Scientist: An arginine on a strand of the target stands out in a largely hydrophobic site. The target is a TonB family protein from Hydrogenophaga, and the binder is a nanobody, numbered sequentially rather than by an antibody scheme.

The target sequence is MKAITVVAPDYPKWISKVHSGSVLIRFTINPLGLVTGVTPRPDDNPELVRLMTEALETWRFEPPLRDGKPTSVRMNLPFRFAVQ

The starting binder is QVQLQESGGGLVQAGGSLRLSCAASGGTSDIGSMAWFRQAPGKAREFAAGIDLLFGRTDYEDSVKGRFTISRDNAKNTMYLQMNSLKPEDTAVYYCAADTGIRVGGGYRPGDMAYWGKGTQVTVSS

The two are predicted to dock like this:
Amino acid sequence: MKAITVVAPDYPKWISKVHSGSVLIRFTINPLGLVTGVTPRPDDNPELVRLMTEALETWRFEPPLRDGKPTSVRMNLPFRFAVQ
Amino acid sequence: QVQLQESGGGLVQAGGSLRLSCAASGGTSDIGSMAWFRQAPGKAREFAAGIDLLFGRTDYEDSVKGRFTISRDNAKNTMYLQMNSLKPEDTAVYYCAADTGIRVGGGYRPGDMAYWGKGTQVTVSS
């Protein structure tokens, strides 16, 4: 599975001084290579979740294949937002 | 379990260059970022350079900017630190470290790193 566009969230220094931490986000790469089903943990920082979700919605992948046929892939990735 | 192995350390004269390597093995799909830390005699372990493995962004401690370059070969699961224009104050044990979190931004702290190598000595003589 290859990424076409993967862009980091916009996380400026002034936000990092107020909001920092880790978020664990589940999402699906669908058969068209688009991100769907973005699901954070309930207790993760909602501002960090918002920043990450905004970035995820722009991501593009080559359509994932299973046995040569388009498929969906589930992802569960931890993202670290550290104070700058 | 992820294992990190450094190589490339040694003795070099001031103004010289070294390239450090850190090979990662085991459950490497869980690694989201990697970094080099260094510890001079009698001092705390400090950040030198870091690289995020998803976005490819790099960060450097001020005293090494322009002299050190961190890079990664994804196919080989290997991180490199090219160290140019070396100074005696660069003398330290250099540690490879890895974090499971994909780094969006911010400072690299030793407490954030999940895995550590055993270190490789770099000695820069006058």
């Amino acid at each position: 599975m290859k990424a076409i566009t993967v862009v980091a969230p916009d996380y400026p220094k002034w936000i990092s001084k107020v909001h920092s931490g880790s978020v664990l986000i589940r999402f699906t790469i669908n058969p068209l290579g688009l991100v769907t089903g973005v699901t954070p943990r309930p207790d993760d920082n909602p501002e960090l979740v918002r920043l990450m979700t905004e970035a995820l919605e722009t991501w593009r992948f080559e359509p994932p294949l299973r046995d040569g046929k388009p498929t969906s892939v589930r992802m569960n990735l931890p993202f670290r937002f550290a104070v700058q | 379990q992820v294992q990190l192995q450094e190589s490339g350390g040694g003795l070099v004269q001031a103004g010289g260059s070294l390239r450090l390597s850190c090979a990662a093995s085991g459950g490497t799909s869980d690694i989201g970022s990697m970094a080099w830390f260094r510890q001079a005699p009698g001092k705390a372990r400090e950040f030198a350079a870091g690289i995020d493995l998803l976005f490819g962004r790099t960060d450097y401690e001020d005293s090494v900017k322009g002299r050190f370059t961190i890079s990664r070969d994804n196919a080989k699961n290997t991180m490199y630190l090219q160290m140019n224009s070396l100074k005696p104050e660069d003398t330290a044990v250099y540690y490879c470290a890895a974090d499971t979190g994909i780094r969006v931004g911010g400072g690299y702290r030793p407490g954030d790193m999940a895995y550590w190598g055993k270190g490789t000595q770099v000695t820069v003589s006058s």

How do they meet?

Colleague: All structures and binding effects here are computed, not measured. Target Arg80 forms salt bridges with Asp99 and Asp112 in the binder's CDR3. That loop's Ile102 and Val104 make backbone hydrogen bonds to the strand and cover hydrophobic side chains. In CDR2, Leu54 and Phe55 rest on target Val6 and Trp59. Each trial modifies the best design so far, the template.

Scientist: Does D99T/G101L make the binder stick better?

Colleague: No, predicted binding stays roughly where it is, and so does the template. Leu101 settles against target Pro78 and Arg80, but Thr99 gives up a salt bridge, and binder Arg109 approaches Arg80's like charge. Gains and losses may cancel.

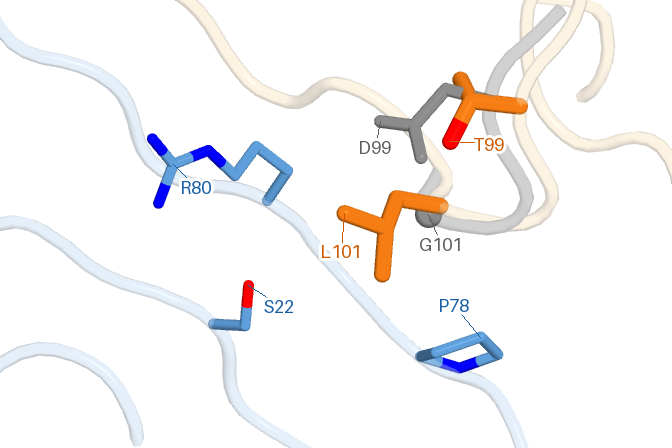
D99T/G101L near target Ser22, Pro78 and Arg80, with old side chains gray, new ones orange and target residues blue. In every panel, a dashed line is a polar contact in that particular model; the text counts only contacts that most of the models share.

Scientist: How does F55P compare with the template?

Colleague: It probably underperforms by a wide margin. Phe55 covers target Val6 through Pro9 and Trp59, whereas proline only grazes Ala3, and binder Leu54 loses target Val6. A small, backbone-constraining ring seems a poor replacement for that aromatic surface.

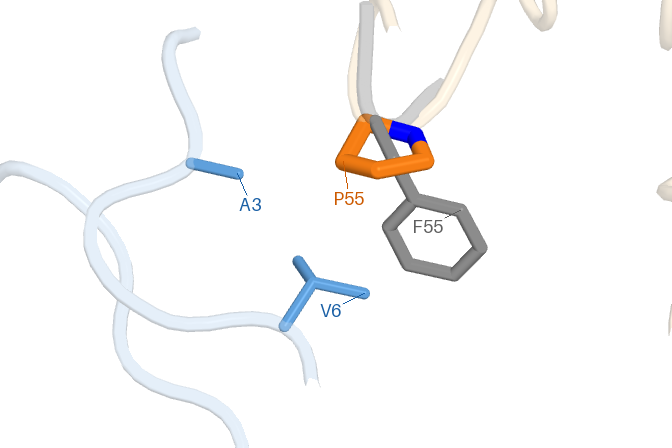
F55P near target Ala3 and Val6, with the old binder laid onto the new pose.

Scientist: Would D99T/G105D make the binder better?

Colleague: Probably not; it looks far worse, with no reliable placement. Gly105 normally skims target Tyr11 and Arg80 through Ala82, where a charged side chain may not fit. D99T also removes a salt-bridging group, so the blame is uncertain.

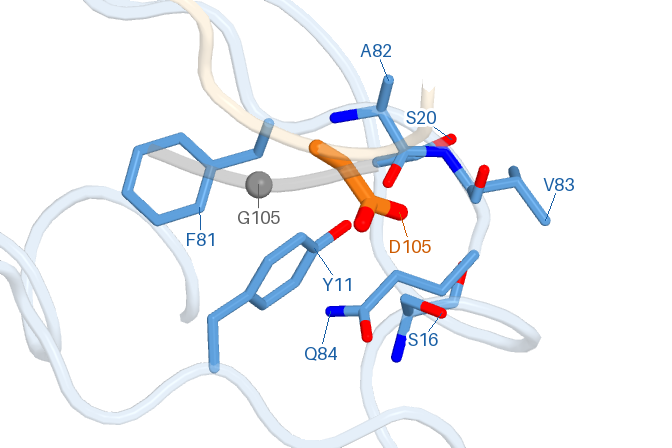
G105D laid onto the earlier pose, near target Tyr11, Phe81 and Ala82.

Scientist: Does I102L/R103S gain or lose affinity?

Colleague: It loses a great deal of predicted affinity. Leu102 keeps the backbone bonds to target Pro78 and Arg80 and the contact with Phe79, but loses Leu77. Ser103 removes a like charge beside target Arg80, along with most of that contact, and CDR2 loosens. Isoleucine's shape may suit this strand better, though neither substitution is isolated.

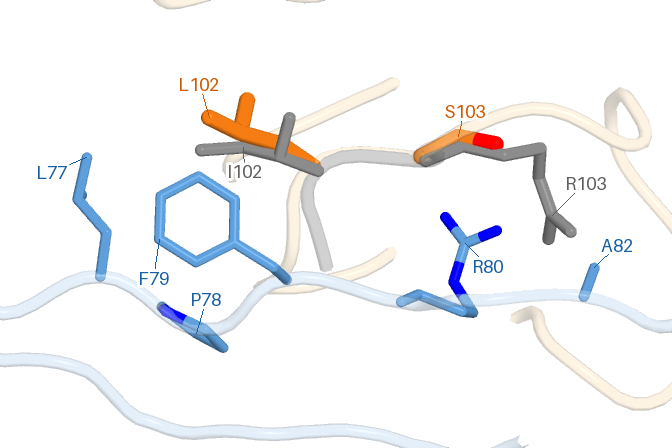
I102L/R103S beside target Leu77 through Arg80 and Ala82.

Scientist: Tell me plainly whether R103Q/R109M helps or harms.

Colleague: It helps predicted binding and becomes the template. Arg103 presses a positive charge against target Arg80, while neutral Gln103 merely brushes Arg80 and Ala82. Position 109 goes from grazing target Val83 to no lasting contact. Less repulsion is plausible, but either substitution could contribute.

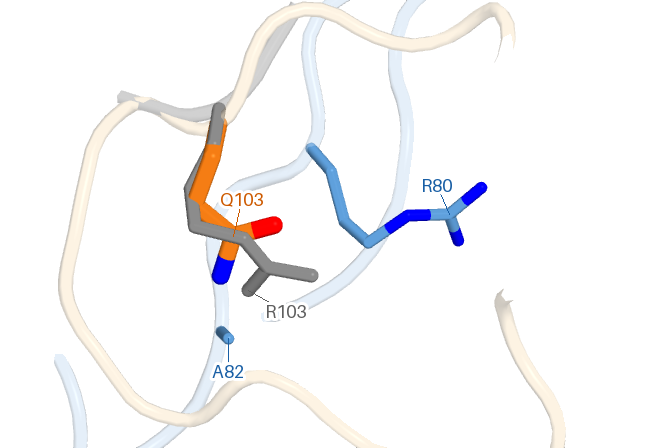
R103Q beside target Arg80 and Ala82.

Scientist: Does binding drop with F55Y/G105A?

Colleague: Yes, it drops sharply in the prediction, leaving no dependable pose. Tyrosine brings a hydroxyl to the hydrophobic patch around target Trp59, and alanine adds a methyl where glycine skims target Tyr11. Either might be hard to accommodate.

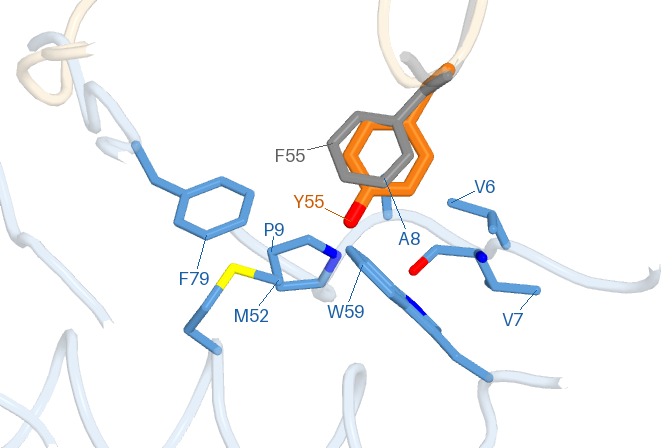
F55Y laid onto the earlier pose, near target Val6, Pro9 and Trp59.

Scientist: Does L54I/V104I improve the grip?

Colleague: No, modelled binding is much worse. Unlike leucine, Ile54 misses target Trp59 and hardly reaches Val6. Ile104 keeps valine's contacts and also leans on target Arg80. Elsewhere, binder Asp112 loses its salt bridge and Phe55 loses target Pro9. This pair alone cannot show which substitution is responsible.

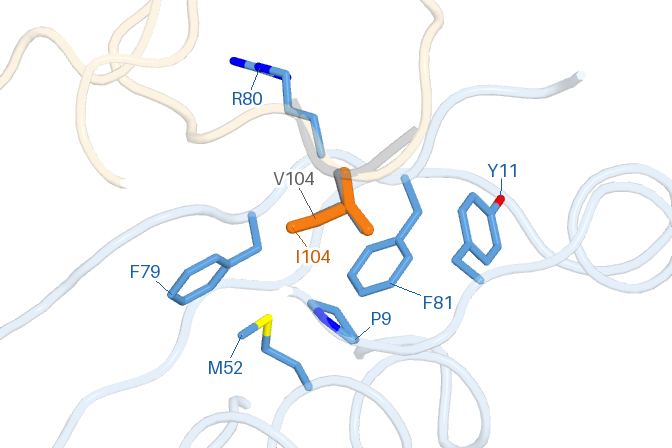
V104I among target Pro9, Tyr11, Phe79, Arg80 and Phe81.

Scientist: How does V104I/D112N measure up?

Colleague: It probably falls far below the template. Ile104 gains a backbone bond to target Ala82 but loses Phe79, and binder Phe55 and Ile102 lose target Pro9 and Leu77, respectively. Asn112 still touches target Arg80 but lacks the charge for a salt bridge, a likely cost.

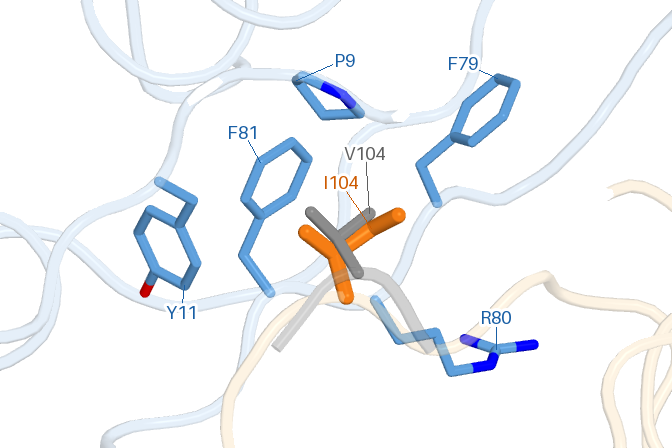
V104I beside target Pro9, Tyr11 and Phe79 through Phe81.

Scientist: Would R57F be an improvement?

Colleague: Probably not; it looks much worse, and the binder cannot be placed with confidence. Arg57 only brushes target Ala8 in this template, so its contacts do not explain such a loss.

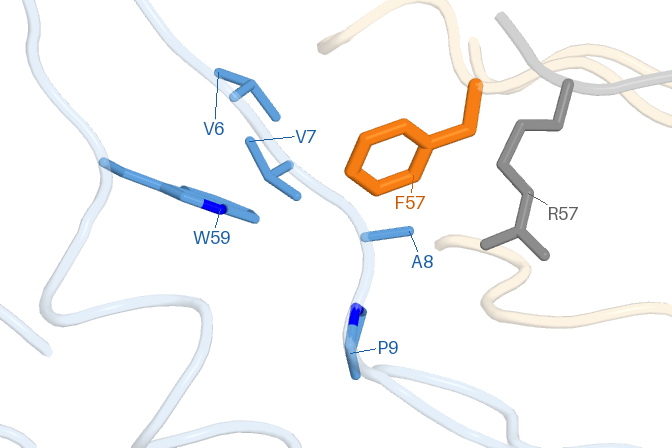
R57F near target Val6 through Pro9 and Trp59.

Scientist: Which way does affinity go with F55Y/R57Y?

Colleague: It is predicted to fall steeply. The binder sits differently: Tyr55 lies against target Met1 and Val73, away from the Trp59 patch, and Tyr57 grazes Met1 instead of Ala8. Keeping an aromatic ring at binder position 55 is not enough to hold this variant in place.

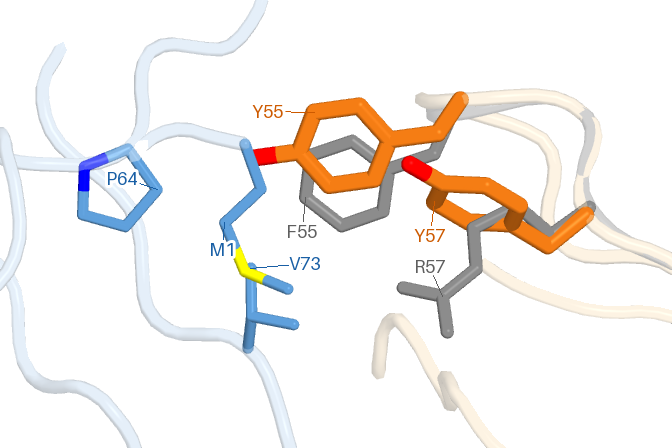
F55Y/R57Y near target Met1, Pro64 and Val73, with the old binder laid onto the new pose.

Scientist: Does F55I/G107D help or harm?

Colleague: It harms predicted binding badly, and no trustworthy pose emerges. Isoleucine is hydrophobic but lacks the flat ring that meets target Pro9 and Trp59. Aspartate adds charge where glycine skims target Ala82 and Val83. Both are suspects.

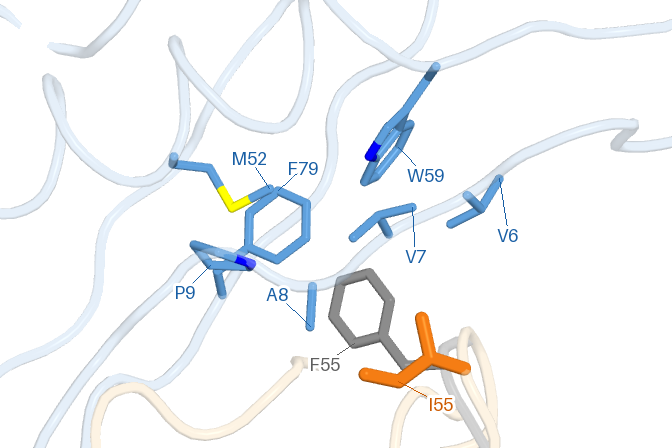
F55I laid onto the earlier pose, near target Val6, Pro9 and Trp59.

Scientist: Judge V104L/G106A: does binding drop?

Colleague: Yes, computed binding falls a long way, and the placement is uncertain. Val104 nestles among target Pro9, Tyr11, Phe79 and Phe81, while Gly106 runs lightly past Ala82 through Gln84. Leucine's different branching may fit poorly, or alanine may restrict the loop.

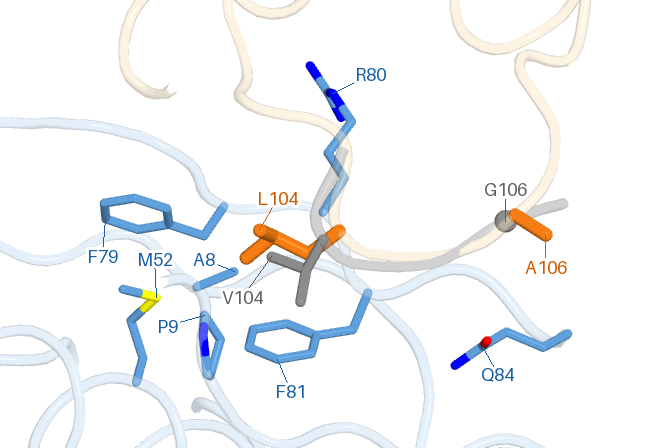
V104L/G106A near target Pro9, Phe79, Phe81 and Gln84.

Scientist: Does V104F/G105R make it stick better?

Colleague: No, it is expected to bind far worse, with no convincing pose. Both side chains grow considerably near target Tyr11, so crowding is a reasonable guess, though their effects cannot be separated.

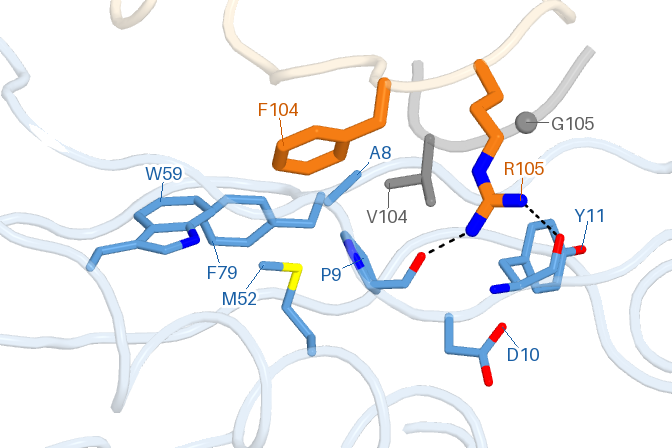
V104F/G105R near target Pro9, Tyr11, Trp59 and Phe79.

Scientist: How does V104I alone compare with the template?

Colleague: It probably outperforms it and is carried forward. Ile104 retains target Pro9, Tyr11, Phe79 and Phe81, keeps the backbone bond to Arg80 and adds another to Ala82, although binder Phe55 loses Pro9. Isoleucine preserves valine's strand-friendly beta branching and may fill the space better. This points to L54I and D112N as the liabilities in the earlier pairs, at least alongside Ile104.

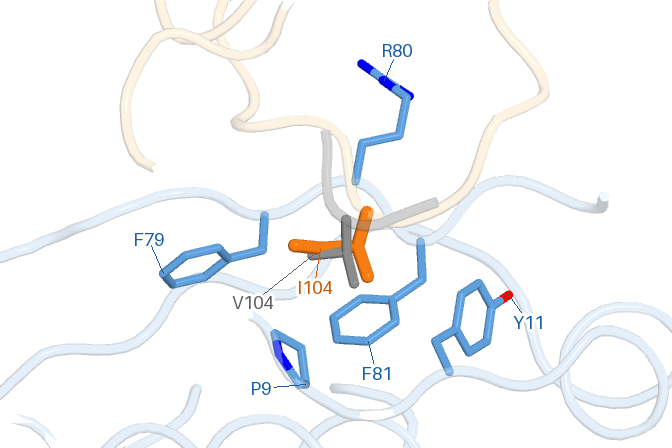
V104I among target Pro9, Tyr11 and Phe79 through Phe81.

Scientist: Would R57Y/D112P make the binder better?

Colleague: Probably not; it looks far weaker. Tyr57 keeps contact with target Ala8 and Pro112 with Arg80, but the salt bridge goes, and binder Ile102 loses target Leu77. As with D112N, the missing charge may matter, though proline's rigidity or replacing Arg57 could also hurt.

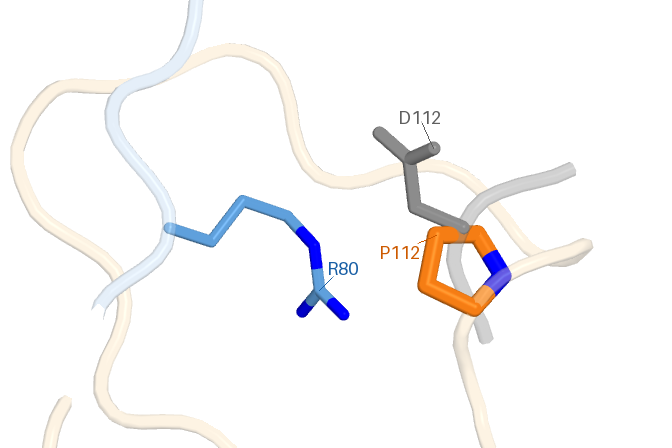
D112P beside target Arg80.

Scientist: Does T100L/G101F gain or lose affinity?

Colleague: It gains predicted affinity and becomes the template. Where Gly101 scarcely reaches target Pro78, Phe101 spreads over Ser22, Pro78, Phe79 and Arg80. Binder Phe55 also regains target Pro9. Position 100 only grazes Pro78 either way, so the ring is the likelier contributor, though it is not tested alone.

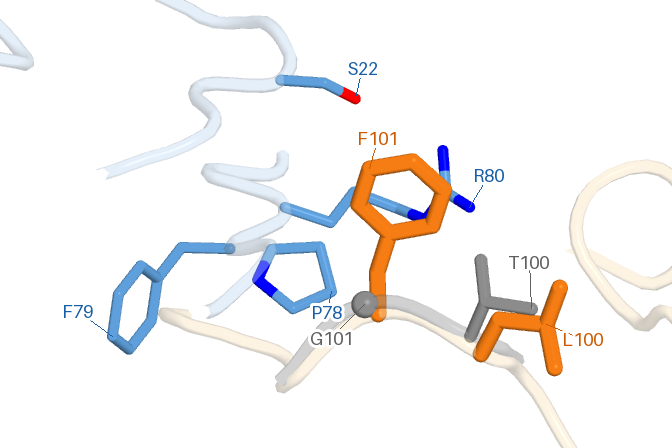
T100L/G101F beside target Ser22 and Pro78 through Arg80.

Scientist: Is L100F/G107Q a help or a harm?

Colleague: Neither, really, in the prediction, so the template stays. Phe100, like leucine, just brushes target Pro78. Gln107 gives up glycine's faint contact with target Ala82 and Val83, while binder Gln103 settles onto Ala82. Both substituted positions appear peripheral.

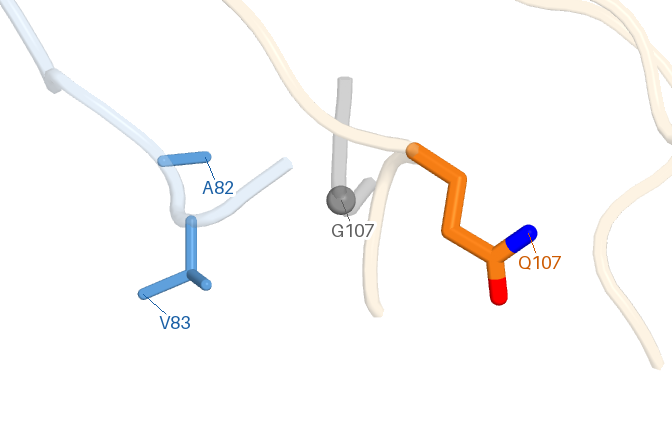
G107Q near target Ala82 and Val83.

Scientist: Does binding drop with L100T/F101L?

Colleague: No, predicted binding holds about steady, and the template is kept. Thr100 still grazes target Pro78. Leu101 loses target Ser22 but covers Pro78 through Arg80, and binder Asp112 gains a backbone hydrogen bond to Arg80. Hydrophobic bulk at 101 therefore seems sufficient without a ring, which hints that D99T masks a benefit from leucine in the first trial.

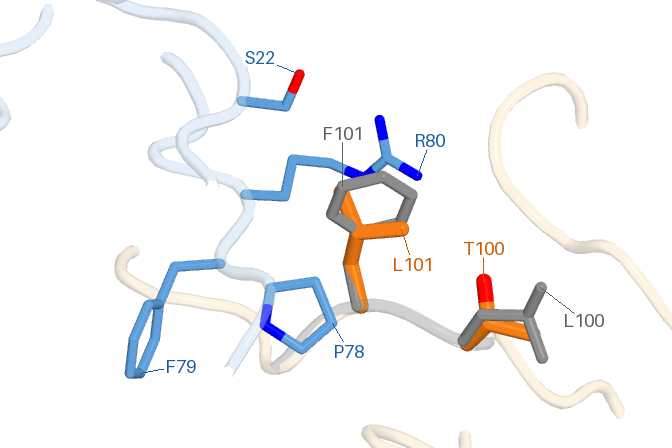
L100T/F101L beside target Ser22 and Pro78 through Arg80.

Scientist: Which design is best overall?

Colleague: The one carrying T100L/G101F/R103Q/V104I/R109M. It is predicted to bind far better than the start, with a confidently modelled interface.

Its sequence is QVQLQESGGGLVQAGGSLRLSCAASGGTSDIGSMAWFRQAPGKAREFAAGIDLLFGRTDYEDSVKGRFTISRDNAKNTMYLQMNSLKPEDTAVYYCAADLFIQIGGGYMPGDMAYWGKGTQVTVSS

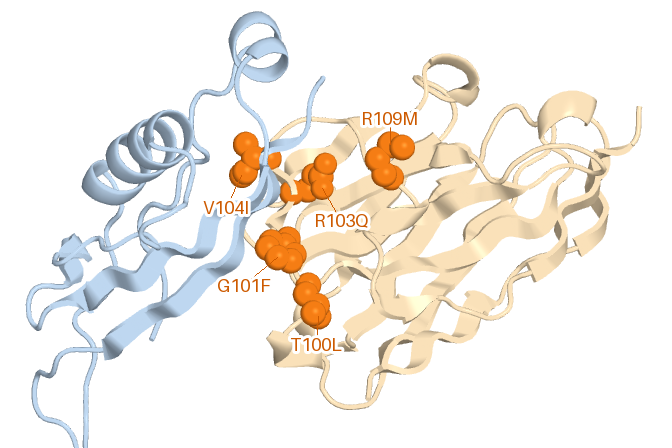
The whole final complex, with the target pale blue, the binder pale orange and side chains that differ from the start as orange spheres.

Scientist: What does this target want from a binder?

Colleague: The predictions favor a CDR3 that bonds backbone to backbone with target Pro78, Arg80 and Ala82. Beta-branched Ile102 covers target Leu77 and Phe79, Ile104 sits among Pro9, Tyr11, Phe79 and Phe81, and phenylalanine or leucine at 101 lies over Pro78. Around target Arg80, they favor binder Asp112, less certainly Asp99, and neutral Gln103 and Met109 taken together. In CDR2, they favor Leu54 and Phe55 on the target's Val6 and Trp59 patch, with Arg57 retained.

They disfavor replacing those CDR2 residues or removing Asp112's charge. Leucine or phenylalanine at binder position 104 and side chains on Gly105 or Gly106 also look risky, although that evidence comes only from paired substitutions.